Biochemist: This site on a Clostridiaceae thioesterase family protein mixes exposed hydrocarbon with both positive and negative charges. How does a nanobody cover the greasy part while accommodating the charged part?

The target sequence is: MELGMEHTSQFIVEEHHSAEFLGSGDLEVLATPALIAFLEKTCKDSIRPAMEKELTSVGIHIELDHLKASLIGAQIRCTSEVVAQEGKLIRFTVKAESNGSLIAQGKHTRAIVDRERFLAGLNK

The starting nanobody is: DVQLVESGGGLVQPGGSLRLSCAYSGSIDDDWDMDWYRQAPGKERELVAGIPRGSKTYADSTNYADSVKGRFTISRDSAKNTVYLQMNSLKPEDTAVYYCNADRMTGLRFDMYWGQGTQVTVSS

Structure prediction before any mutation:
Amino acid sequence: MELGMEHTSQFIVEEHHSAEFLGSGDLEVLATPALIAFLEKTCKDSIRPAMEKELTSVGIHIELDHLKASLIGAQIRCTSEVVAQEGKLIRFTVKAESNGSLIAQGKHTRAIVDRERFLAGLNK
Amino acid sequence: DVQLVESGGGLVQPGGSLRLSCAYSGSIDDDWDMDWYRQAPGKERELVAGIPRGSKTYADSTNYADSVKGRFTISRDSAKNTVYLQMNSLKPEDTAVYYCNADRMTGLRFDMYWGQGTQVTVSS
């Protein structure tokens, strides 16, 4: 992976992404955990093409400031940037935008693992 | 206290051989993945060879960078807490600082350590 590599994904807020639906809040607005899932998918997809088939990445850390609410139907643009690669660790900055406004920003860390070895290590 | 100590670098003529050693201590043991990386001046650090936890030697070409396959061999001596990189048929393009890296994922906790590096210079 190259430092400074960016990736952008777009999402539409649906009812099942709302805080009310997920139970993380009482309102029909984009839930913070759903936005985190959008941002994590953006990071995962950004580095997938550079990885061998037997490898995958797992998320191990997320920090997010959720700055603005978004209604159902809003289009969310998620952008990741690779800011460090330290062996098997990839560090990202992330941001989300809607209607030209920043709605969230933060950091994410993924570890590159062998798919089969990681799964085999769980609950043996 | 965790330590990784590389040794065995030096100046060698093209076609020559060197064996690098990485002695590990502290909480690092045979249940850790061990890798060799290298960094040439002005270039990104790149993976050279890896030996997964529980393995003593690795002949599978998929655990080596394409540029070193057939020339380099990684192995582990558990009695000495040491990983080796045998480098044969050395070329000027192998000139770099070589770093030992140890990592272990327990659940989603990722632990990783680097050695200080050892210089390998292949003079043309």

Structural biologist: Initially, its Asp33, Asp35 and Asp103 form salt bridges with target Lys88, and Asp33 also pairs with target Arg117. Hydrophobic CDR3 residues cover the target's Val58, Leu89, Ala111 and Phe118. Numbering is sequential along each chain, with no antibody scheme. All structures and outcomes here are computed predictions, not measurements.

Biochemist: Each mutant is compared with the template, the best nanobody so far. What do Gly107Tyr and Leu108Val in CDR3 do?

Structural biologist: They rank far worse. Gly107 grazes target Phe118, while Leu108 rests against target Val58 and Phe118. The mutant cannot be placed reliably, so its contacts offer no explanation.

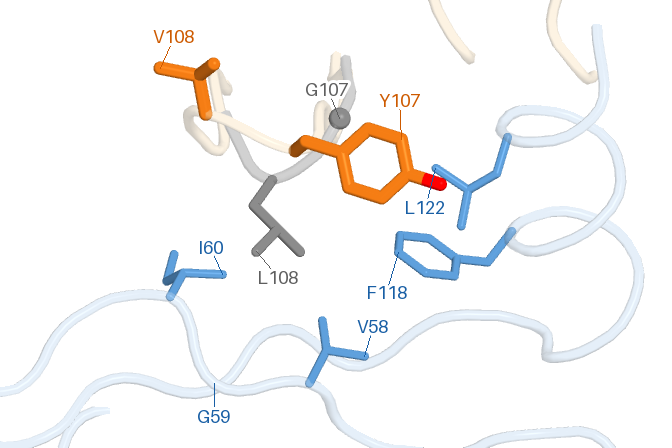
Gly107Tyr and Leu108Val near target Val58, Phe118 and Leu122, with old side chains gray, new ones orange and target residues blue. In every panel, a dashed line is a polar contact in that particular model; the text follows the consensus of the predictions, so the two can differ.

Biochemist: And Asp103Gln alone?

Structural biologist: The modelled interaction gets much weaker, and the binding mode becomes uncertain. Glutamine is neutral and longer, so it cannot keep the salt bridge to target Lys88 and may also fit poorly.

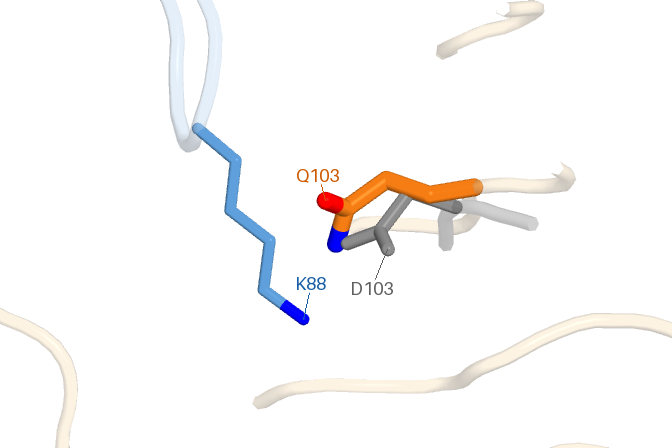
Asp103Gln beside target Lys88.

Biochemist: What about Asp35Ser in CDR1, with Leu108Asn?

Structural biologist: That comes out behind in the prediction, with no dependable placement. It removes a charge partner for target Lys88 and makes a hydrophobic contact residue polar; either could matter.

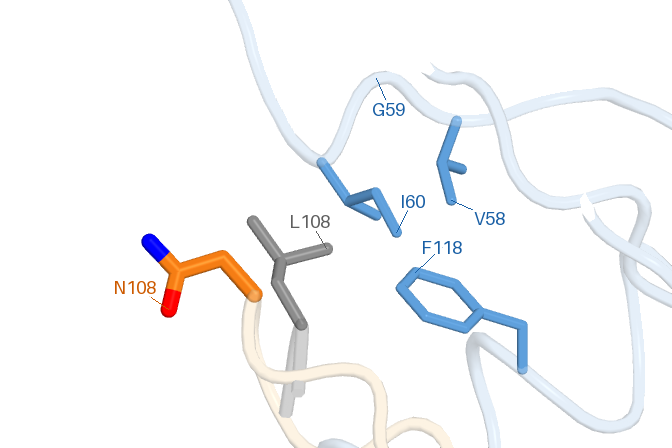
Leu108Asn near target Val58, Ile60 and Phe118.

Biochemist: Suppose we combine Pro52Asp in CDR2 with Asp103Glu.

Structural biologist: The pair ranks worse. Pro52 only brushes target Arg117. Glutamate keeps the charge that faces target Lys88 but extends it by one carbon, possibly too far. The mutant's position is too uncertain to tell.

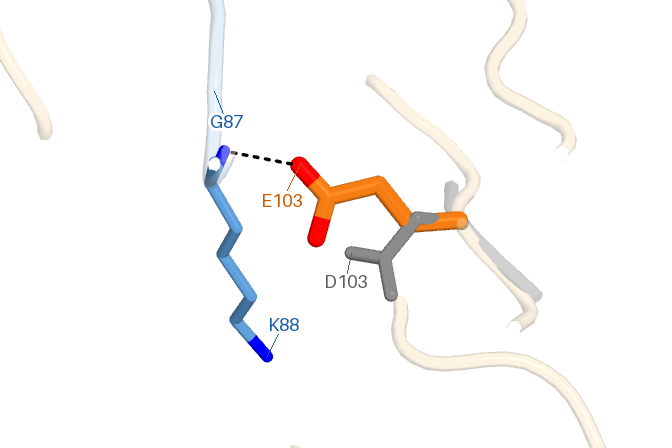
Asp103Glu beside target Gly87 and Lys88.

Biochemist: How do Asp35Lys and Met112Tyr fare?

Structural biologist: They are predicted to diminish binding sharply, and no trustworthy arrangement emerges. A lysine replacing the acid could repel target Lys88, while tyrosine may crowd the spot where Met112 lies against target Glu86 and Leu89.

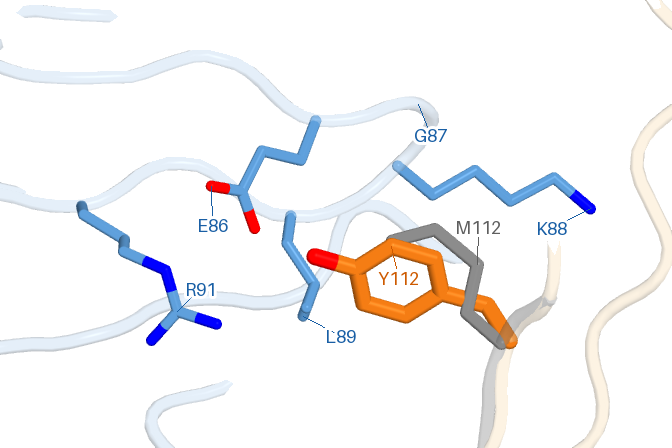
Met112Tyr, laid onto the template's pose, near target Glu86, Leu89 and Arg91.

Biochemist: And Asp33Trp with Pro52Ile?

Structural biologist: Far behind in the prediction, without a settled orientation. Tryptophan cannot make Asp33's salt bridges to target Lys88 and Arg117. That is a plausible cause, although isoleucine arrives near the same arginine.

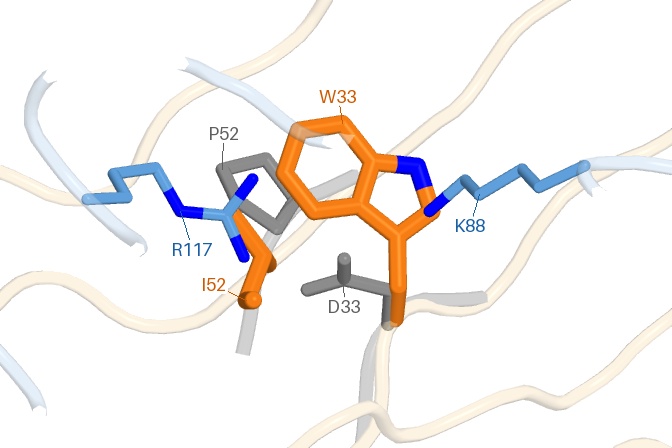
Asp33Trp and Pro52Ile, laid onto the template's pose, near target Lys88 and Arg117.

Biochemist: What does Phe110Val do in CDR3?

Structural biologist: It ranks far worse. The phenylalanine ring spans target Lys88, Leu89 and Ala111. The mutant's placement is unreliable, but valine is presumably too short to cover that surface.

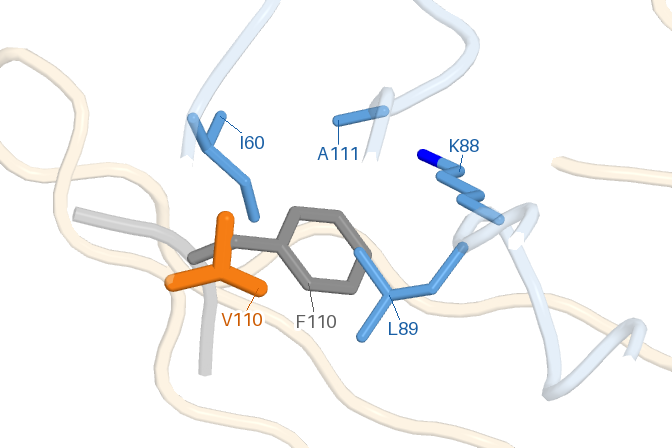
Phe110Val among target Ile60, Lys88, Leu89 and Ala111.

Biochemist: How about Gly107Leu and Leu108Lys?

Structural biologist: The modelled interaction weakens greatly, leaving the geometry unresolved. Lysine would bring a charge to target Val58 and Phe118, and losing glycine may restrict the loop's shape.

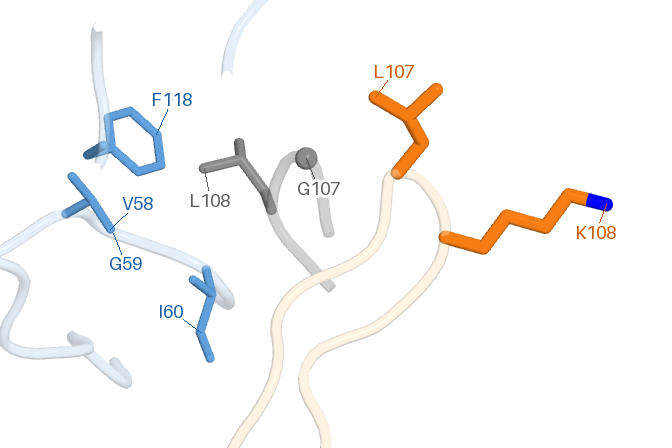
Gly107Leu and Leu108Lys, laid onto the template's pose, near target Val58 and Phe118.

Biochemist: What happens with Asp103Ser and Leu108Tyr?

Structural biologist: This mutant ranks better and becomes the template. Ser103 gives up the salt bridge and just skims target Lys88, while Tyr108 keeps leucine's contacts with target Val58 and Phe118. The binder's Met105 also gains target Val113, and its framework Glu44 meets target Leu3.

So that salt bridge is dispensable here. Perhaps serine fits where the longer glutamine and glutamate do not, and tyrosine covers the hydrophobic patch more broadly, but their contributions cannot be separated.

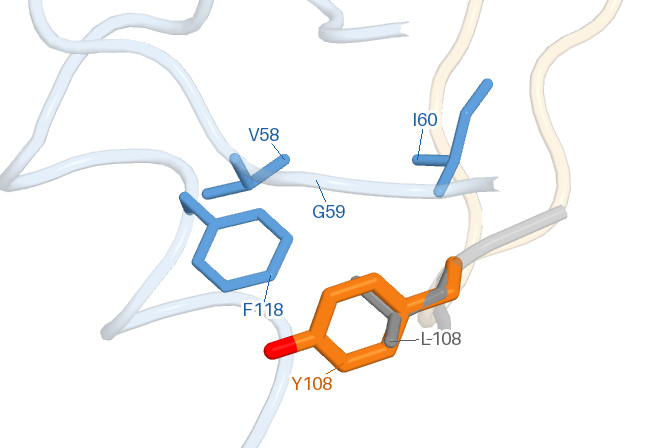
Leu108Tyr against target Val58, Ile60 and Phe118.

Biochemist: And Pro52Tyr with Gly54Asp, both in CDR2?

Structural biologist: They are predicted to boost binding, and both carry forward. Proline by now lies against target Arg117, and tyrosine keeps that contact with a ring well suited to arginine's flat end. Position 54 has no persistent partner before or after. The binder's Lys56 gains a salt bridge to target Glu116, so part of the benefit may come from repositioning the loop.

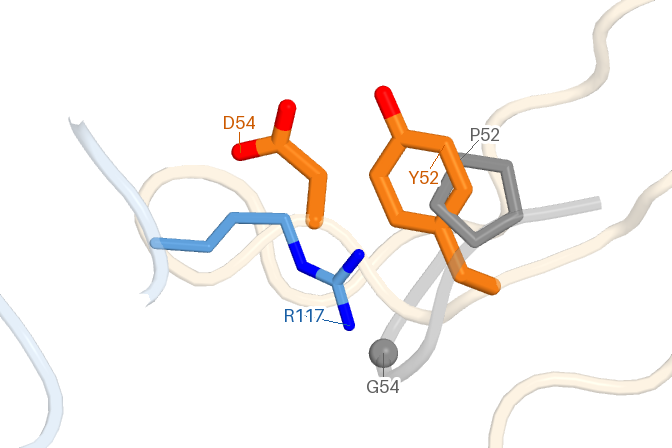
Pro52Tyr and Gly54Asp near target Arg117.

Biochemist: What about Gly107Phe and Tyr108Arg?

Structural biologist: They fall far behind in the prediction. Phe107 reaches target Leu122, but Arg108 loses tyrosine's hold on target Val58, Gly59 and Phe118. The new peripheral contact apparently cannot make up for uncovering that patch.

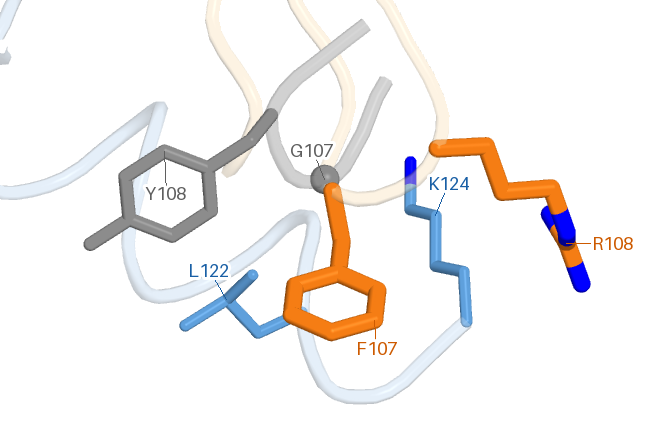
Tyr108Arg and Gly107Phe near target Leu122 and Lys124, with the old binder laid onto the new pose.

Biochemist: And Met105Gly by itself?

Structural biologist: The modelled interaction is much weaker. Methionine nestles against target Ala111 and Phe118, whereas glycine hardly reaches the latter. The binder's Phe110 picks up target Ile60, but its Tyr108 loses target Val58 and Phe118. This suggests that methionine both fills space and supports the surrounding loop.

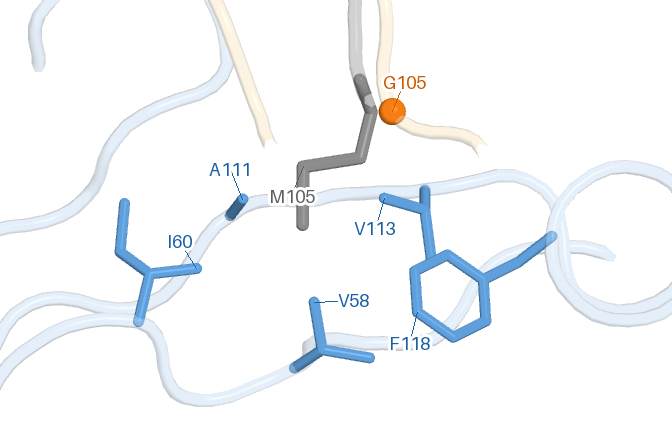
Met105Gly among target Val58, Ala111, Val113 and Phe118.

Biochemist: How does the combination of Tyr52Asn and Tyr108Trp do?

Structural biologist: It ranks worse. Asn52 retains only a glancing contact with target Arg117. Trp108 hydrogen-bonds to the backbone of target Gly59 and lies against target Ile60 and Phe118, but leaves Val58. Tryptophan looks reasonably accommodated, so the cost could lie at position 52.

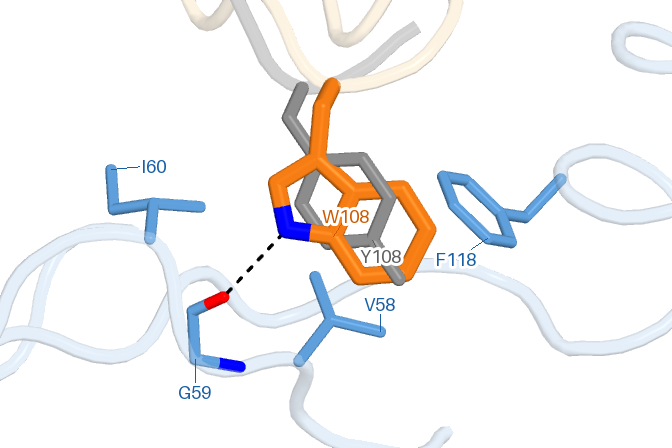
Tyr108Trp near target Val58, Gly59, Ile60 and Phe118.

Biochemist: And Lys56His with Tyr108Ile?

Structural biologist: Predicted binding diminishes. Histidine, shorter and mostly neutral, drops the salt bridge to target Glu116. Isoleucine makes only faint contact with target Ile60 and Phe118, suggesting that hydrophobicity without reach is insufficient. Either loss could be responsible.

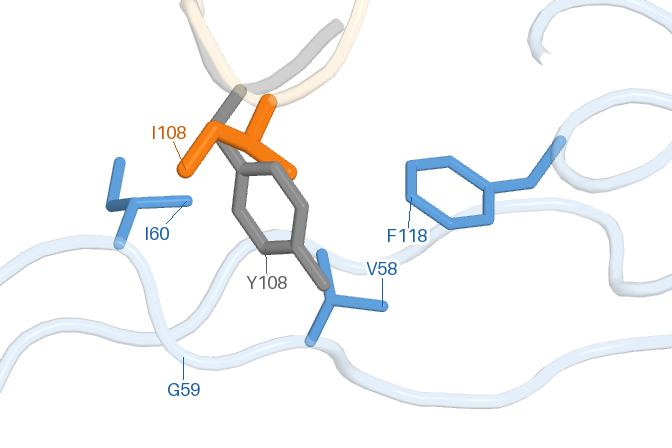
Tyr108Ile near target Val58, Ile60 and Phe118.

Biochemist: What do Gly107Val and Tyr108Ser give?

Structural biologist: A far worse ranking. Val107 meets target Leu122, while Ser108 has no lasting partner, probably being too small for the patch tyrosine covers. The binder's Ser103 gains a hydrogen bond to target Lys88, but its Phe110 shifts from that lysine to target Ile60.

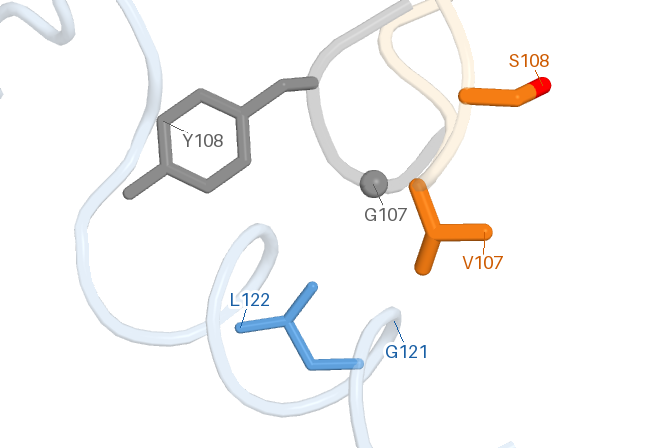
Tyr108Ser and Gly107Val near target Gly121 and Leu122, with the old binder laid onto the new pose.

Biochemist: What about Met112Gln in CDR3?

Structural biologist: It comes out ahead in the prediction and joins the template. Methionine's packing against target Glu86 and Leu89 gives way to a hydrogen bond with the Glu86 backbone, and the binder's Phe110 loses target Ala111. Glutamine has similar reach but ends in an amide, which seems to suit this polar edge.

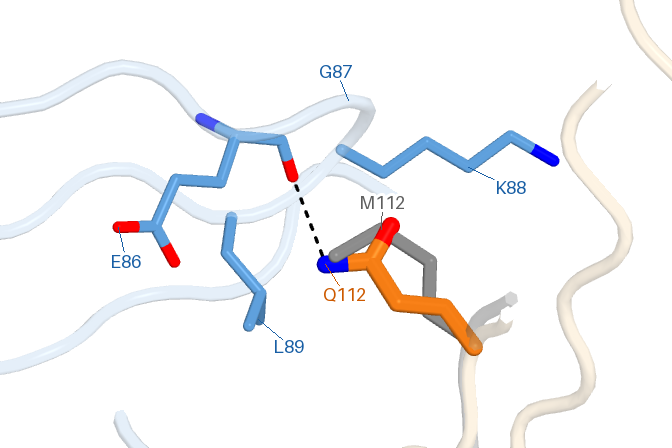
Met112Gln beside target Glu86, Gly87, Lys88 and Leu89.

Biochemist: And Tyr52His with Tyr108Asn?

Structural biologist: The modelled interaction gets weaker. His52 still lies against target Arg117. Asn108 hydrogen-bonds to the backbone of target Gly59 but abandons target Val58, Ile60 and Phe118. That lost coverage is the likelier cause, even though the binder's Met105 and Phe110 each regain some packing.

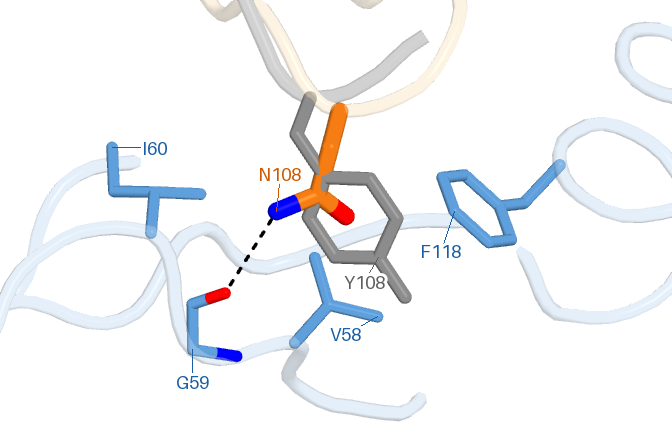
Tyr108Asn near target Val58, Gly59, Ile60 and Phe118.

Biochemist: Which design is best overall?

Structural biologist: The one carrying Pro52Tyr, Gly54Asp, Asp103Ser, Leu108Tyr and Met112Gln. It ranks far better than the start, and its interface is confidently predicted.

Its sequence is: DVQLVESGGGLVQPGGSLRLSCAYSGSIDDDWDMDWYRQAPGKERELVAGIYRDSKTYADSTNYADSVKGRFTISRDSAKNTVYLQMNSLKPEDTAVYYCNASRMTGYRFDQYWGQGTQVTVSS

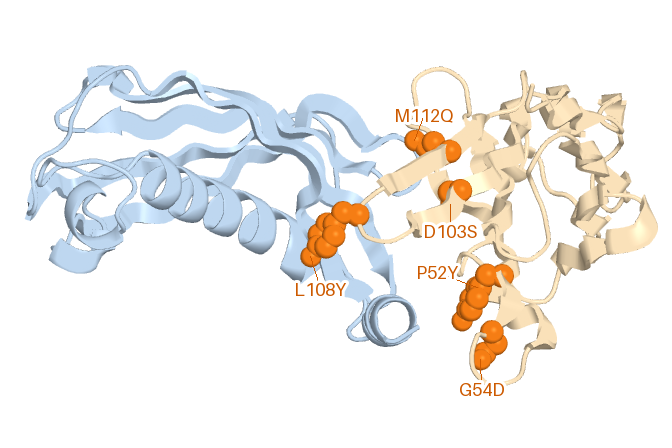
The final complex, with the target pale blue, the binder pale orange and side chains that differ from the start as orange spheres.

Biochemist: So what does this target want from a binder?

Structural biologist: The predictions favor substantial hydrophobic side chains in CDR3: Met105 against target Ala111 and Phe118, Tyr108 across target Val58, Ile60 and Phe118, and Phe110 on target Lys88 and Leu89. The framework's Tyr37 and Trp114 cover target Gly87.

Around that core, they favor matched polar partners. The binder's Asp33 and Asp35 pair with target Lys88, and its small Ser103 hydrogen-bonds to the same lysine. Target Arg117 takes the binder's Asp33 and Tyr52, target Glu116 takes its Lys56, and the backbone of target Glu86 takes its Gln112.

The clearest things to avoid are shrinking binder positions 105 or 110 and putting glutamine at 103. Removing the CDR1 acids, replacing Gly107, or making 108 small or charged also looks unfavorable, though those replacements only appear in pairs.